The target was a RimJ/RimL family protein N-acetyltransferase from Actinomycetes: MVRVTTLVTTDRLVVRDWEPEDAAAALAVYGDARVARWLAPAAEPVPDAGAMRALLERWRAEQAREGGDLDRFVGRWALARREDGAVVGSLVLRTMPPHDEDLEIAWQVAPEHWGEGYATEGTAALARWAFAHSAAELFAVIRPGNEVSEHIARRLGMEWVGETEKYYDLALRVYRLRPSDLLADATADATAGRARPQRS

The starting design was an 80-residue minibinder: METFDEFLDALEERFEELEREGRLSPRQRERLEELRRLRGTPEGEEAFRAFLESPWWEFDEGDSPEVLMFFFVRFLERRR

Predicted starting complex, target first:
Amino acid sequence: MVRVTTLVTTDRLVVRDWEPEDAAAALAVYGDARVARWLAPAAEPVPDAGAMRALLERWRAEQAREGGDLDRFVGRWALARREDGAVVGSLVLRTMPPHDEDLEIAWQVAPEHWGEGYATEGTAALARWAFAHSAAELFAVIRPGNEVSEHIARRLGMEWVGETEKYYDLALRVYRLRPSDLLADATADATAGRARPQRS
Amino acid sequence: METFDEFLDALEERFEELEREGRLSPRQRERLEELRRLRGTPEGEEAFRAFLESPWWEFDEGDSPEVLMFFFVRFLERRR
Repeated sequence: MVRVTTLVTTDRLVVRDWEPEDAAAALAVYGDARVARWLAPAAEPVPDAGAMRALLERWRAEQAREGGDLDRFVGRWALARREDGAVVGSLVLRTMPPHDEDLEIAWQVAPEHWGEGYATEGTAALARWAFAHSAAELFAVIRPGNEVSEHIARRLGMEWVGETEKYYDLALRVYRLRPSDLLADATADATAGRARPQRS
Repeated sequence: METFDEFLDALEERFEELEREGRLSPRQRERLEELRRLRGTPEGEEAFRAFLESPWWEFDEGDSPEVLMFFFVRFLERRR
């Protein structure tokens, strides 16, 4: 028996726990260099379905337990369409080293699903969930040159903070979102997030 | 940079760059204005020293002045 825990839903999407059976769909996200090149922390594309399944199991084992301040938010979720159940992407909440005092929100969408506004819609829903459960603020850290992700951050209402090298040993552009910053109609702005990433 | 006034000098210079590049946000302007009110005050220097000694934030040479400004203002807000 397989149980799937849904965290949130939107008009078109479900944010839910990953399952081992999602390995092929997850590989379409994390096995594609067009996605992997922008990841923080840096990662090589996942090479095959077996490796992807192992990674999904590891993430499942690492998800937060009860107790800690930020640990209760930590997780990785599949982003799936309500209409047909197709997994289109991945959402992440995690603490950022070295001090684990700041909560990061991250999004990845499979290249064949770019341009549909899924990242903006799903991320806005996850952010609302986090704020409804008393998260004070969320951060996104974006590789320089990833214009599509920076556009998504702006559409969410995130404030550009500046540049840093403090996270993941990478040069990153930092964005911050507070509950008051989140645009009430971020899903209505999802069409702006349909632009395909044009990164080399 | 060891003092608050030195930090502000670096921040002013950086803001001129951001302005020329069209990358300066209204919120960054507000934070700079808040910090300008503390220039040359014992209160500003004490707060900045406390911030740099804070166990919750490590700073390194790769952090831009505007990132440092952001976290310093957040530090001030949390002290209230």

The site lay on the target's strands and neighboring loops, where nonpolar residues such as Phe139 and Val161 sat among many charged ones. All structures and effects on binding were computed, not measured, with each outcome judged from a model's assessment of the predicted interface. Each variant was compared with its parent, the best design up to that point.

## Variant 1: W57E

The W57E variant seemed, in prediction, to bind less strongly than the parent. An aromatic side chain in helix 4 became an acid, but neither design had a reliable placement on the target, so contacts could not explain the loss.

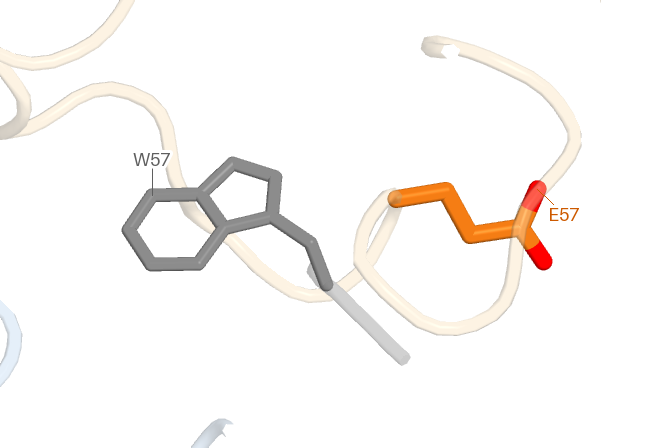
W57E is shown with the old side chain gray and the new one orange; target residues, blue in the close-ups, are too distant to appear here. Dashes in these pictures mark polar contacts in a single prediction; the text counts only contacts that most of the models share.

## Variant 2: P55K

The predicted outcome of P55K was a gain in binding, and the change was kept. The binder now took a defined position, with a backbone hydrogen bond between its Lys55 and target His99. Removing proline may have freed the helix 4 backbone to adjust.

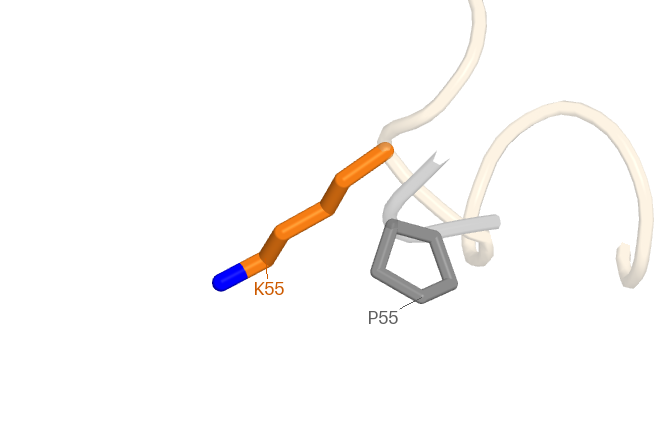
P55K is shown with no target residue near enough to draw.

## Variant 3: V67K

With V67K in place, the binder was predicted to fall far short of the parent. Val67 in helix 5 had rested against target Gly162 and Glu163 and shared a main-chain hydrogen bond with target Val161. The variant could not be placed reliably, perhaps because a long, charged lysine did not fit so close an approach.

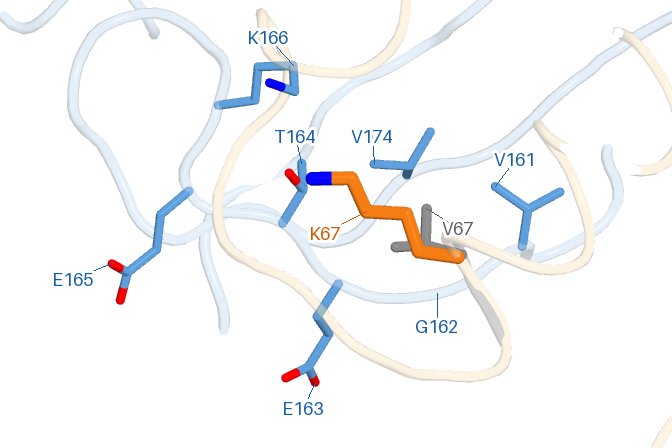
V67K is shown with target Val161 through Lys166 and Val174.

## Variant 4: E58Q

The modelled E58Q variant appeared to bind about as strongly as the parent and was not kept. Glu58 in helix 4 had only grazed target Lys166, and glutamine made no lasting contact. Contacts gained and lost elsewhere brought no net benefit.

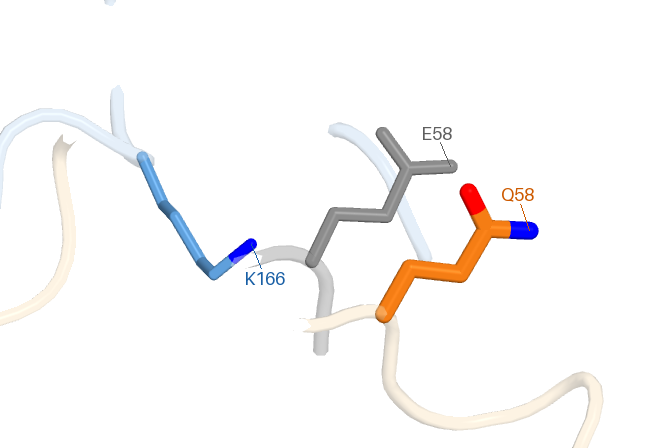
E58Q is shown with target Lys166.

## Variant 5: E53A/W57F

The computed outcome of E53A/W57F was improved binding, and both changes were carried forward. Position 53 in helix 3 had no stable target contact before or after. In helix 4, Trp57 had lain against target Thr164 and Lys166, whereas the smaller Phe57 retained only Lys166. Among other shifts, binder Arg74 settled against target Phe139. Neither change could be credited alone.

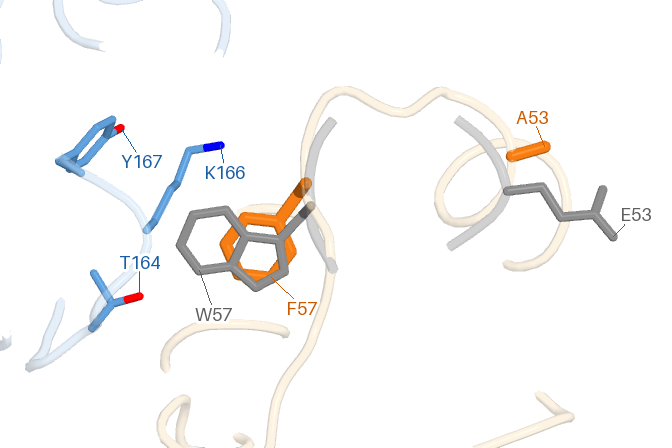
E53A/W57F is shown with target Thr164, Lys166 and Tyr167.

## Variant 6: Q28F/R74H

With Q28F/R74H, the binder greatly underperformed the parent in prediction and lost its defined position. Gln28 in helix 2 had merely brushed target Trp160, but Arg74 in helix 5 had formed salt bridges with target Asp102 and Glu137. A short, mostly neutral histidine would replace these poorly, although the paired changes left the cause uncertain.

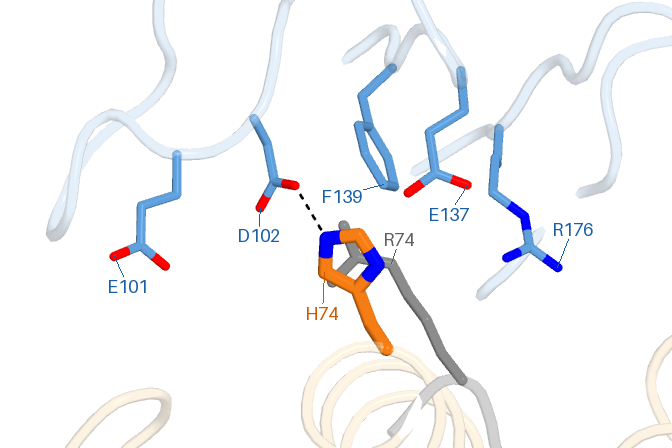
R74H is shown with target Glu101, Asp102, Glu137, Phe139 and Arg176.

## Variant 7: R31Y

The R31Y variant was predicted to bind about as well as the parent and was set aside. Arg31 in helix 2 had formed a salt bridge with target Glu159 while lying near the like charge of target Arg176. Tyrosine hydrogen-bonded to both and leaned on that glutamate, apparently an even trade.

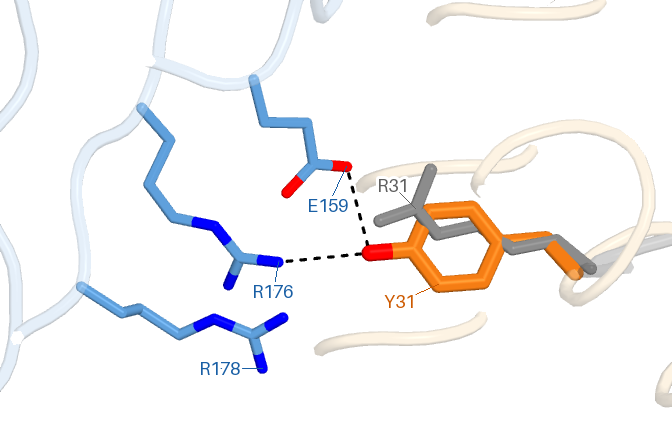
R31Y is shown with target Glu159, Arg176 and Arg178.

## Variant 8: E77L

The result of E77L was a loss of predicted binding. Glu77 in helix 5 had lightly touched target Arg178, whereas leucine found no steady partner, and binder Arg74 lost its packing against target Phe139. Removing a negative charge near the target arginine may have cost some attraction.

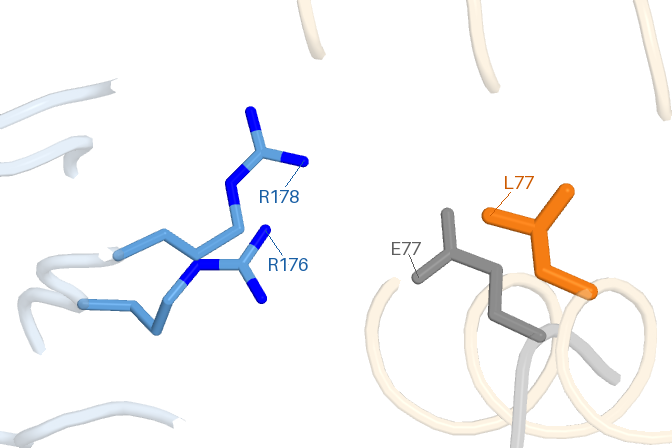
E77L is shown with target Arg176 and Arg178.

## Variant 9: R74M

Carrying R74M, the modelled binder performed far worse than the parent. Methionine is long and flexible but cannot form arginine's salt bridges to target Asp102 and Glu137. No dependable complex emerged, suggesting that a nonpolar chain was insufficient here.

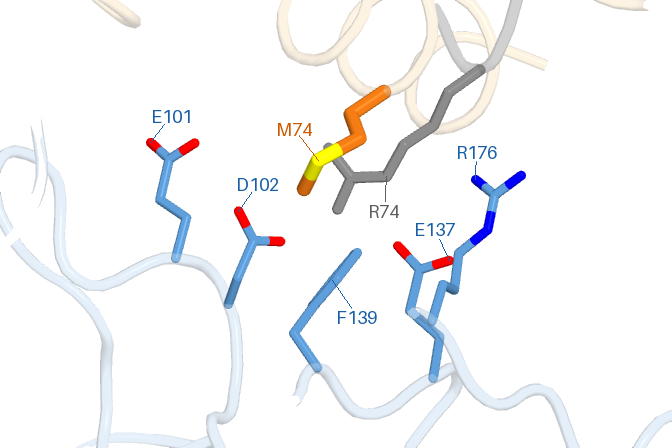
R74M is shown with target Glu101, Asp102, Glu137, Phe139 and Arg176.

## Variant 10: R31V

The R31V variant was expected to bind much less strongly than the parent. It had no settled position on the target. Short, nonpolar valine probably could not reach target Glu159, which both arginine and tyrosine had engaged through their polar ends.

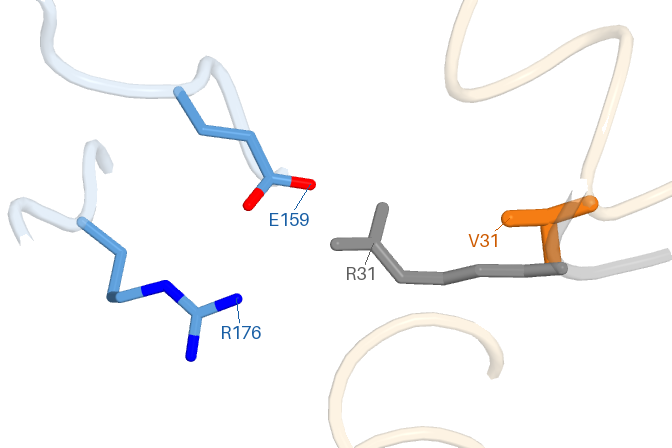
R31V is shown with target Glu159 and Arg176.

## Variant 11: R74Y

The outcome of R74Y was a large loss of computed binding, with no reliable placement. Tyrosine can both pack and donate a hydrogen bond, yet it failed as methionine had. Target Asp102 and Glu137 probably required a positive partner.

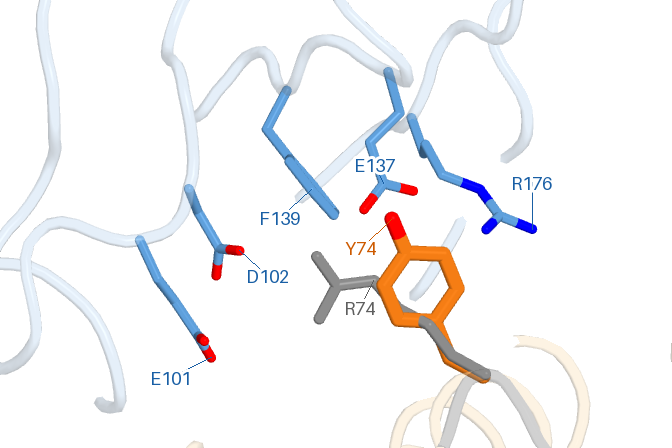
R74Y is shown with target Glu101, Asp102, Glu137, Phe139 and Arg176.

## Variant 12: M69L

With M69L in place, the binder was predicted to underperform the parent. Neither side chain at this helix 5 position consistently touched the target, so the contacts left the loss unexplained.

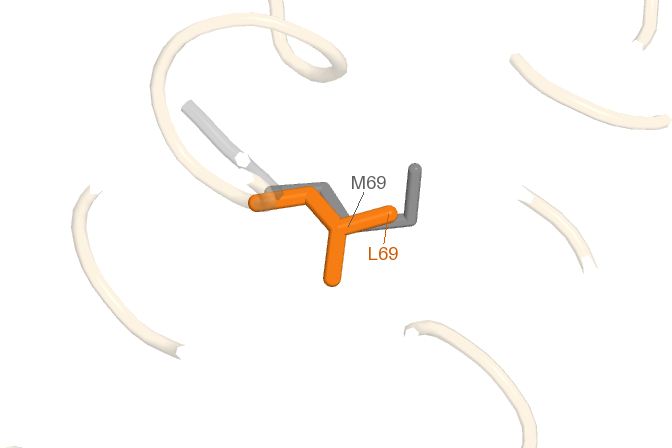
M69L is shown with no target residue near enough to draw.

## Variant 13: F70Y

In the model, the F70Y variant seemed to bind far more weakly than the parent. Phe70 in helix 5 had nestled against target Phe139, Val161 and Arg176, but the variant found no clear position. The added hydroxyl may have been crowded, or buried without a hydrogen-bond partner.

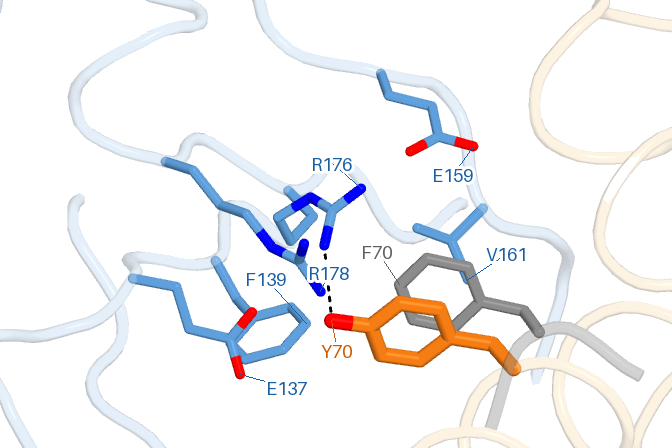
F70Y is shown with target Glu137, Phe139, Glu159, Val161, Arg176 and Arg178.

## Variant 14: D60Y

D60Y produced a large gain in predicted binding, and this variant became the parent. Asp60 in helix 4 had sat near another acid, target Glu165. Tyr60 instead packed against and hydrogen-bonded to target Tyr167, with a backbone hydrogen bond to target Lys166. Binder Lys55 and Phe59 also gained packing against target His99 and Pro97, respectively. Relief of repulsion and the new contacts probably both helped.

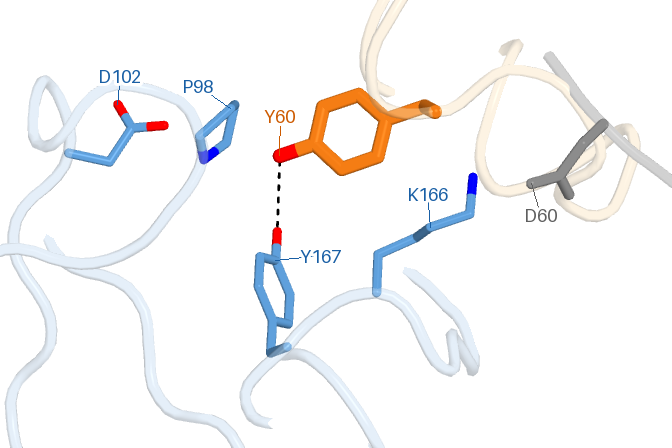
D60Y is shown with target Pro98, Asp102, Lys166 and Tyr167.

## Variant 15: R31Y

With R31Y added to this background, the binder outperformed the parent in prediction, and the change was kept. Tyrosine again replaced the salt bridge with hydrogen bonds to target Glu159 and Arg176. In this parent, however, binder Arg31 had been close to target Arg178 as well as Arg176. Removing its charge may therefore have been worth more than in variant 7.

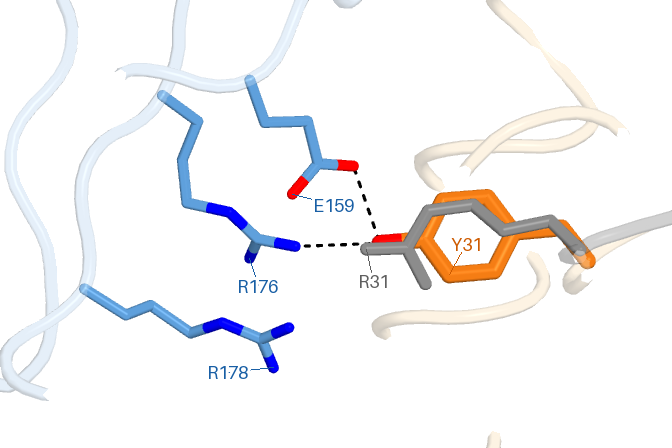
R31Y is shown with target Glu159, Arg176 and Arg178.

## Variant 16: Y31K

The Y31K variant was computed to bind about as strongly as the parent, so tyrosine stayed. Lysine restored the salt bridge to target Glu159 but also the like charge near target Arg176. Together with the arginine and valine results, this suggested that reach and a polar tip mattered more than a ring.

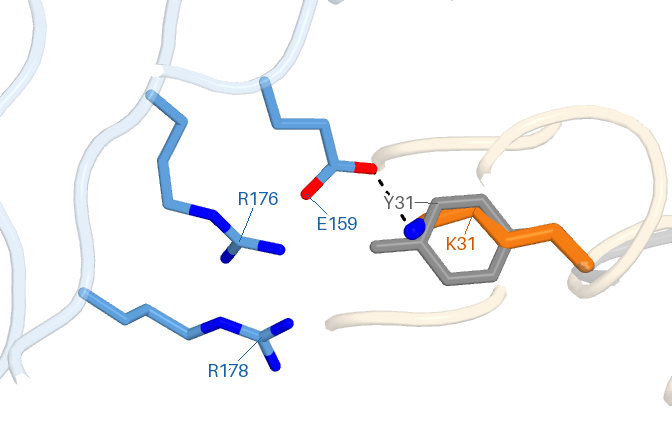
Y31K is shown with target Glu159, Arg176 and Arg178.

## What the target wants from a binder

The best design carried R31Y/E53A/P55K/W57F/D60Y: METFDEFLDALEERFEELEREGRLSPRQREYLEELRRLRGTPEGEEAFRAFLASKWFEFYEGDSPEVLMFFFVRFLERRR

It had a confidently modelled interface and was predicted to bind far better than the starting design.

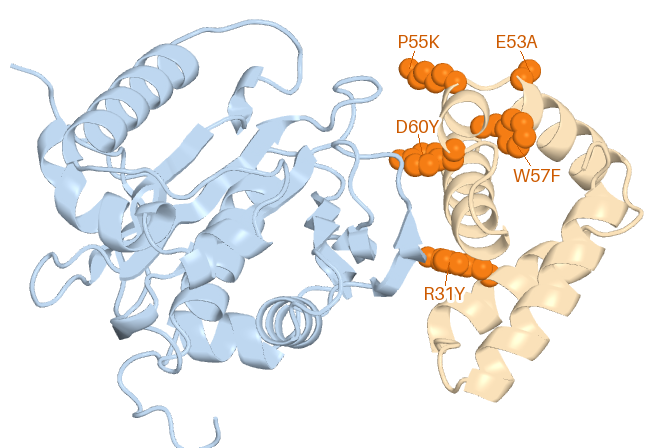
The final complex is shown with the target pale blue, the binder pale orange and the side chains that differ from the start as orange spheres.

In binder helix 5, the predictions favored compact Val67 against target Gly162, nonpolar Phe70 against target Phe139 and Val161, and positive Arg74 paired with target Asp102 and Glu137. They also preferred glutamate to leucine at position 77, which in the final complex formed a salt bridge with target Arg178.

In helix 4, they favored tyrosine at position 60, facing target Tyr167, and lysine over proline at position 55, beside target His99 and Glu101. In helix 2, position 31 called for a long side chain with a polar end that reached target Glu159. Binder Arg27, Asp63 and Arg78 supplied further salt bridges, but their importance was not tested.

The predictions argued most strongly against lysine at binder position 67, a ring hydroxyl at 70, an uncharged residue at 74, valine at 31 and aspartate at 60.